Mutating a minibinder against an MD-2-related lipid-recognition protein

The target is an MD-2-related lipid-recognition domain-containing protein from Chloropicon.

Target sequence, possibly one domain of the protein: MARVAKTWARVLVLALGFLVAAQAQAAKWKYCDGEWEARIMNATVVPDRPRAGQEINVLIDGEIGRLVKGGELDLTVLFHKIPVHKEKDDLCDRLESCPANGAFTVNAKQKLPPLTLPGNHELKITAKDTEDKDLVCMVLDLNIKGPALALRWHKP

Starting minibinder sequence: NPEAAALARELGGILEQLEVNMDIAREKIRTSSGYDWRGELEQLQRQYRILKKIHDRAVAAAAQ

All structures and binding effects described here are computed predictions, and none has been measured.

1. The binder mutations Q17T and A25M together score far below the starting design. Q17, on the first helix, originally rests against target L117, while A25 only grazes target L115. The shorter threonine may lose its reach, or methionine may crowd the loop, but the variant has no reliable pose to check. The starting sequence remains the working design.

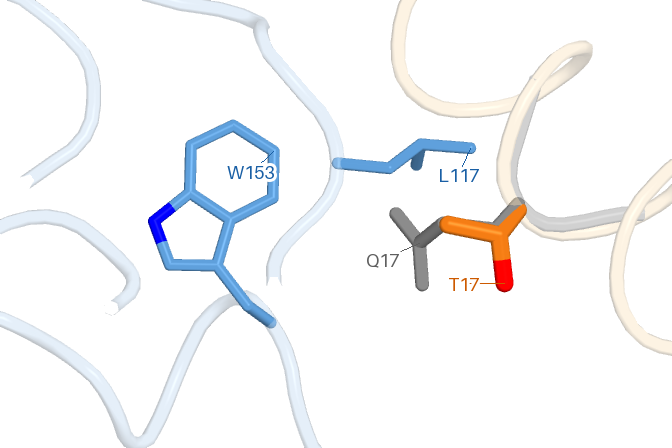
Q17T is overlaid on the earlier pose near target L117 and W153, with the old side chain gray, the new one orange and target residues blue. In every panel, a dashed line is a polar contact in that particular model; only those that persist from model to model count as bonds in the text.

2. N21L with E40T is expected to hurt binding badly. In the working design, N21 and E40 each hydrogen-bond to the backbone of target L115, and E40 also lies along target P113 and P114. Leucine's side chain cannot make such a bond, and threonine may be too short. These are inferences, since the variant cannot be placed with confidence. Neither mutation is kept.

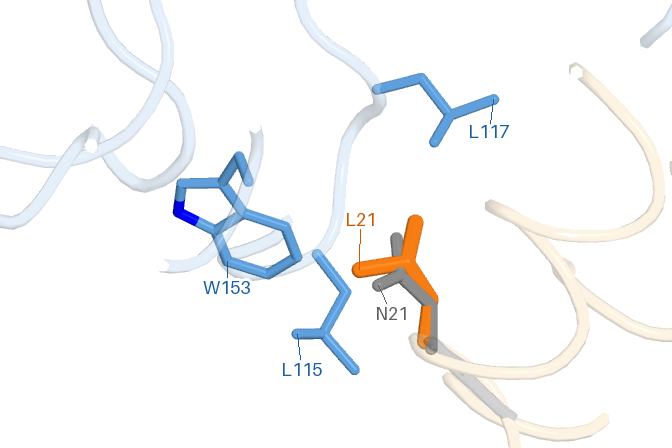
N21L is overlaid on the earlier pose beside target L115, L117 and W153.

3. The pair E40L and Q43F scores far below the working design. Binder L40 still touches target P114 and L115 but gives up P113 and the backbone hydrogen bond. F43 finds target H85, whereas Q43 only brushed target P113, and binder W37 loses target L115. The new contact apparently cannot repay a looser hold on the loop, and the pair is dropped.

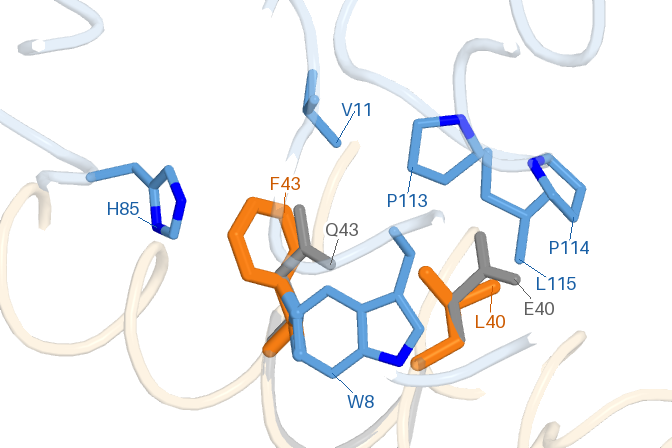
E40L and Q43F are shown with target H85, P113, P114 and L115, the old binder overlaid on the new pose.

4. Combining A25Y and W37L is expected to hurt greatly. Binder W37, on the second helix, covers target P114 and L115, and a broad aromatic ring is a natural partner for proline. Leucine offers less surface, while tyrosine may not fit where A25 skims the loop. With no dependable pose, either could be responsible. The working design stands.

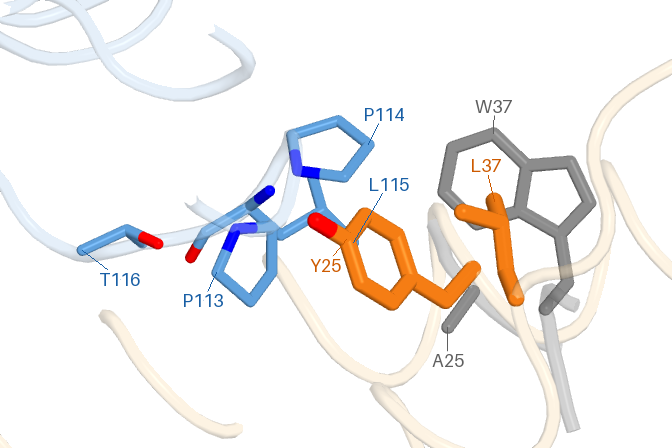
W37L and A25Y are overlaid on the earlier pose near target P113, P114, L115 and T116.

5. With E10S and L44W, the binder scores far below the working design. Binder E10 touches and hydrogen-bonds to target H80, and binder L44 sits against target L115. Serine may fall short of the histidine, and tryptophan may overfill a leucine-sized space, though no trustworthy pose emerges to confirm either idea. Both are discarded.

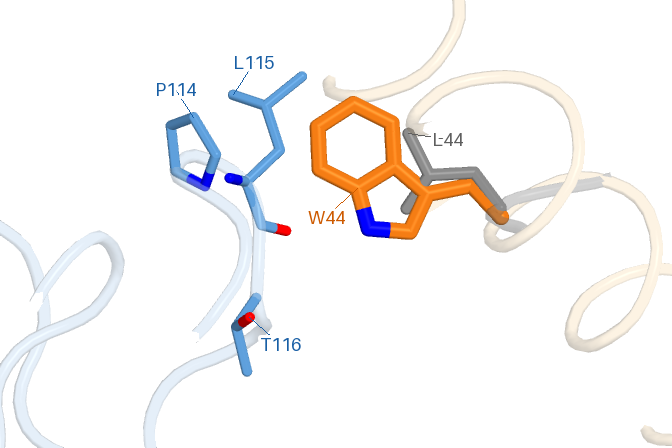
L44W is overlaid on the earlier pose beside target P114, L115 and T116.

6. Q17M plus E40T is expected to hurt severely. Binder M17 preserves glutamine's contact with target L117. T40, however, hardly reaches target P114 and L115 and lacks glutamate's backbone hydrogen bond. The contacts point to the shortened side chain at position 40, although the pairing prevents proof. Neither carries forward.

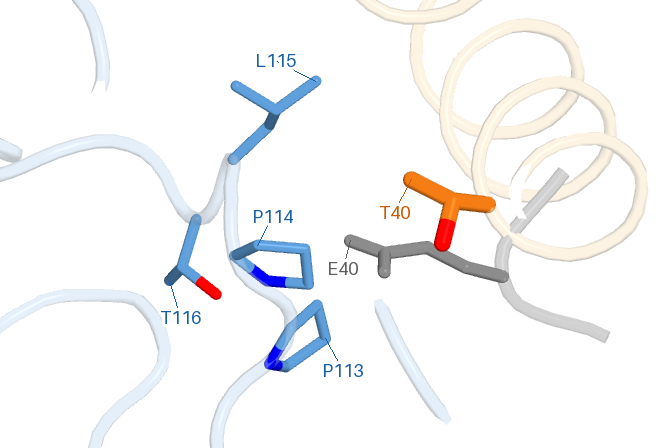
E40T is shown with target P113, P114, L115 and T116.

7. L7R and Q47L together score above the working design. Binder Q47 touched target V84, and in a shifted pose L47 meets both I82 and V84. Leucine plausibly suits these nonpolar strand residues better than a polar amide does. Binder position 7 has no lasting target contact before or after, so its contribution is unclear. Both mutations enter the working design.

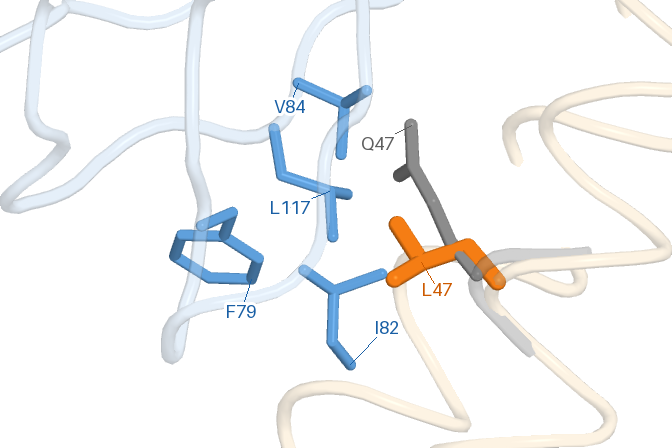
Q47L is shown with target F79, I82 and V84, the old binder overlaid on the new pose.

8. Making R46K and L47R is expected to hurt. Binder K46 loses the hydrogen bond that R46 makes to the backbone of target P83. R47 keeps target V84 but loses I82, which binder I50 also releases. Binder E10 regains its contacts with target H80, yet this seems too little to offset a less covered strand with a charge beside it. The working design is unchanged.

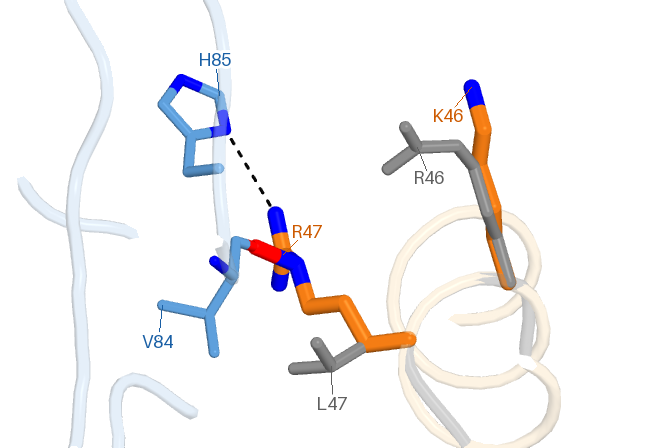
L47R and R46K are shown with target V84 and H85, the old binder overlaid on the new pose.

9. L51F with I54A is expected to help. Where binder L51 touched only target I82, F51 spans F79, I82 and V84. A54 just grazes I82, while I54 had no stable contact. Binder R7 now hydrogen-bonds to the backbone of target H80, and binder E10 recovers its bond and contact with that histidine. In exchange, binder L47 and I50 leave target I82, and binder E40 leaves target P113. The ring's wider coverage of a hydrophobic patch is a likely benefit, though it is not tested alone. Both mutations are kept.

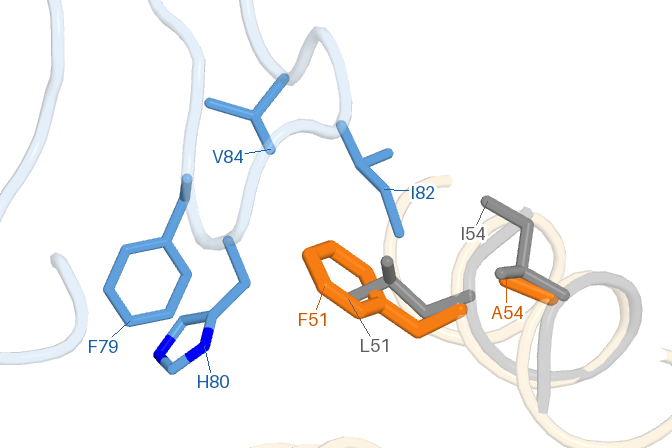
L51F and I54A are shown with target F79, H80, I82 and V84, the old binder overlaid on the new pose.

10. The variant carrying I14W and L47K scores far below the working design. Binder W14 retains isoleucine's contacts with target F79 and H80, adding L117 and a hydrogen bond to H80. K47 still touches target V84, binder Q17 gains target W153, and binder I50 and A54 settle against target I82. These gains do not explain the result. A charge beside V84 may be costly, as L47R also suggests. The variant is set aside.

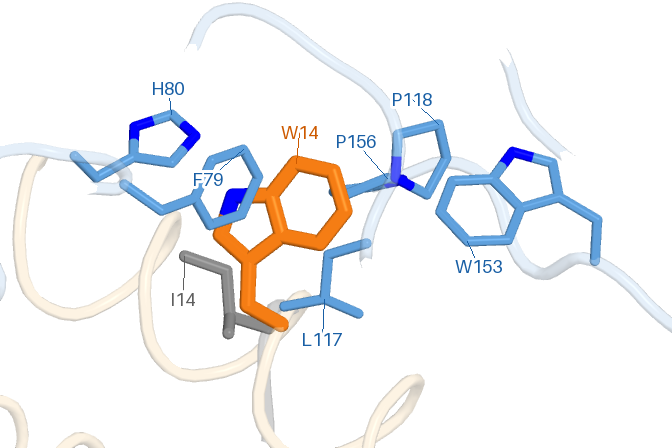
I14W is shown with target F79, H80, L117 and W153.

11. Y35F and E40W score about level with the working design. The pose shifts, and binder position 35 moves from target P114 to A150. W40 keeps target P114 and L115, adds P147 and A150, and hydrogen-bonds to the backbone of A150 instead of L115. Binder I14 and Q17 gain target W153, and Q17 bonds to the backbone of target H154. Meanwhile binder I14 loses target F79, and binder N21 lets go of target L115. Gains and losses appear to cancel, and the pair is not adopted.

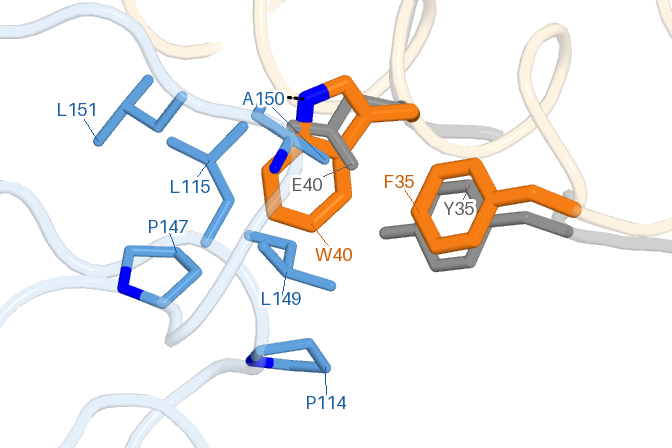
E40W and Y35F are shown with target P114, L115, P147 and A150, the old binder overlaid on the new pose.

12. Together, N21F and Q43R are expected to help. Binder F21 gives up asparagine's hydrogen bond to the backbone of target L115, but keeps touching that residue and extends over L117, P118 and P147. R43, replacing a glutamine with no persistent contact, lies against target P113 and bonds to the L115 backbone. The mutations may be complementary, with the ring covering nonpolar surface while arginine takes over the polar role. Both join the working design.

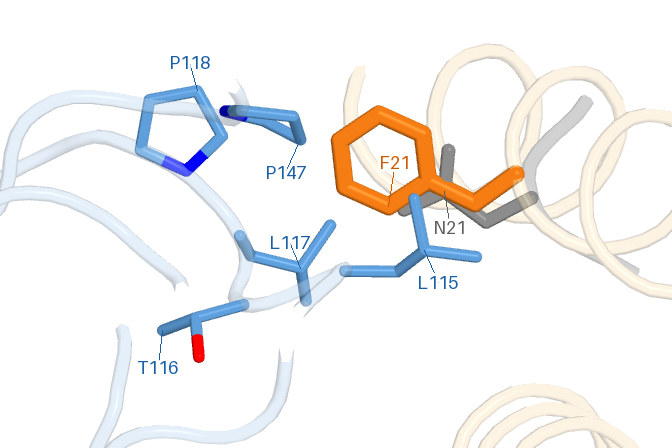
N21F is shown with target L115, L117, P118 and P147.

13. R7S paired with K28A scores below the working design. Binder S7 loses arginine's hydrogen bond to the backbone of target H80, probably because it is too short. Binder position 28 makes no consistent contact in either form. Binder F21 picks up target T116, apparently without making up the loss, so R7 and K28 stay.

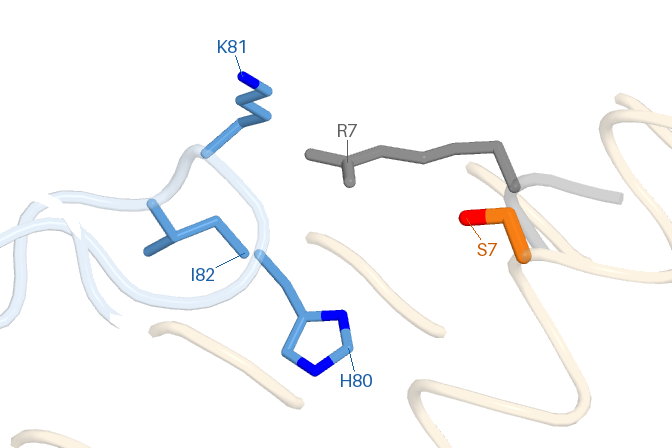
R7S is shown with target H80, K81 and I82.

14. Introducing E10Y and E27I is expected to hurt substantially. Like glutamate, binder Y10 touches and hydrogen-bonds to target H80, and position 27 remains without a regular partner. The pose shifts, however. Binder R7 and I14 lose target H80 and binder F21 loses target P118, though I14 gains target L117. The bulkier tyrosine may preserve its own contacts at its neighbors' expense. Neither mutation is retained.

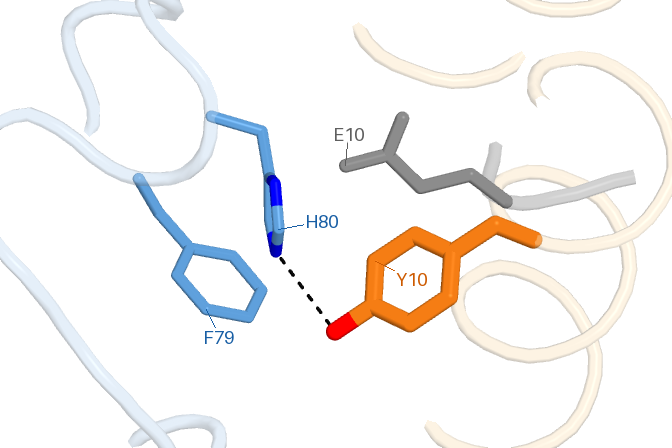
E10Y is shown with target F79 and H80.

15. I24N with E40K scores far below the working design. Binder N24 loses isoleucine's contact with target L115, while K40 touches L115 but loses P114 and the backbone hydrogen bond. In the altered pose, binder F21 leaves target L115 and P147, and binder Y35 leaves target P114. Removing a hydrophobic side chain and reversing a charge together seem to loosen the grip on this loop. The pair is rejected.

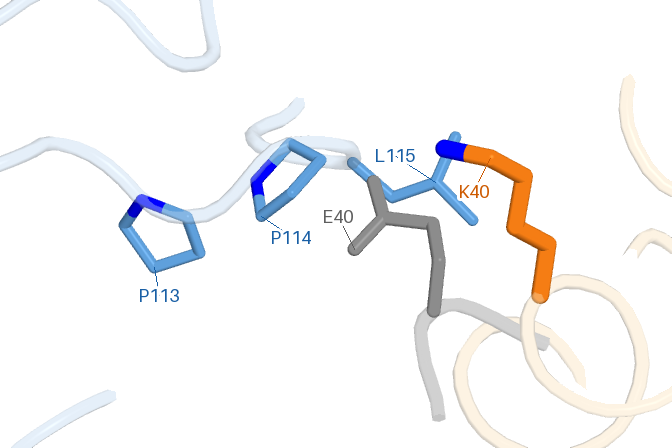
E40K is shown with target P113, P114 and L115.

16. K28R and R30E are expected to make little difference. Neither original binder residue holds the target steadily. R28 only brushes target L149 and E30 finds no lasting partner, consistent with positions outside the main interface. The working design stays as it is.

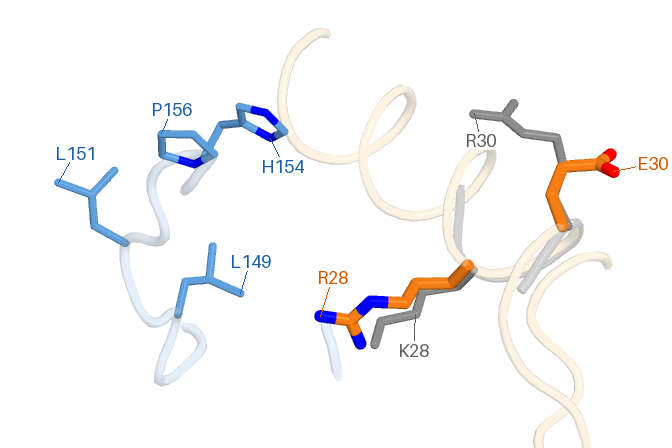
K28R and R30E are shown with target L149, L151, H154 and P156.

17. The combination of F21D and E40Q scores below the working design. Binder D21 keeps only target L115, losing the ring's contacts with L117, P118 and P147. Q40 still lies against target P114 and L115 but lacks the backbone hydrogen bond. A small charged residue probably suits this nonpolar surface poorly, and the missing bond may add to the cost. Neither is kept.

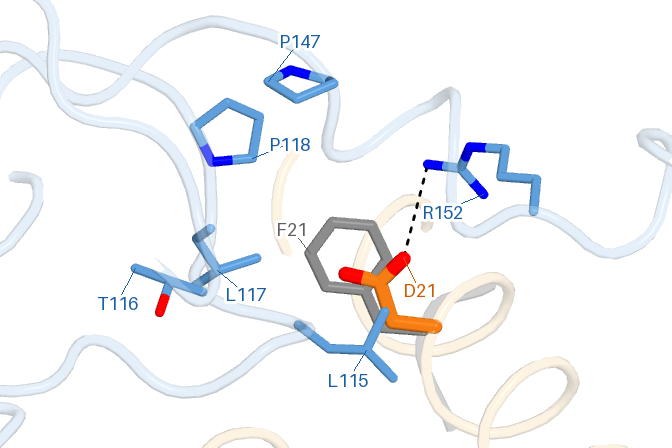
F21D is shown with target L115, L117, P118 and P147.

The best design overall is the working design from trial 12, carrying L7R, N21F, Q43R, Q47L, L51F and I54A. It scores far above the starting design, and its interface is predicted with confidence.

Final sequence: NPEAAARARELGGILEQLEVFMDIAREKIRTSSGYDWRGELERLQRLYRIFKKAHDRAVAAAAQ

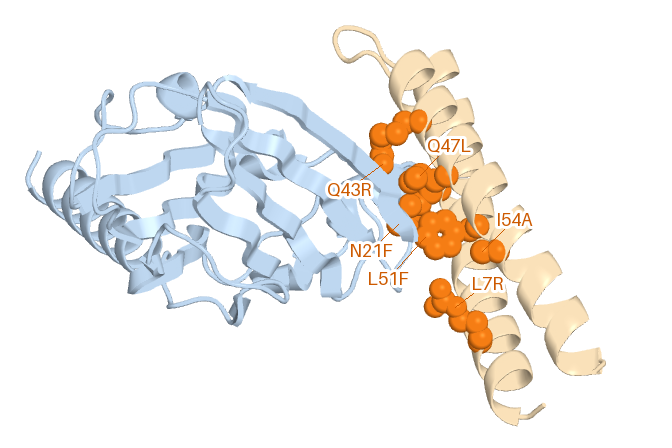
The final complex is shown with the target pale blue, the binder pale orange and the side chains that differ from the start as orange spheres.

The predictions favor a binder that surrounds the target loop from P113 to P118 with nonpolar side chains while hydrogen-bonding to its backbone. On the binder, aromatic F21, Y35 and W37 and aliphatic L18, I24 and L44 provide the cover, and the long polar side chains of E40 and R43 reach the backbone of target L115. The target patch of F79, I82 and V84 favors hydrophobic partners, supplied by binder I14, L47 and F51. Beside it, target H80 takes hydrogen bonds from binder R7 and E10.

Because the mutations come in pairs, preferences at single positions remain inferences. On the binder, the predictions argue against a positive charge at 47, serine at 7 or 10, tyrosine at 10, small polar residues at 21 or 24, and shrinking W37 or enlarging L44. They favor keeping glutamate at 40, where only the tryptophan variant, with a backbone hydrogen bond of its own, holds level. Extra contacts alone do not ensure better predicted binding, and the favored designs combine hydrophobic cover with hydrogen bonds to the target's backbone.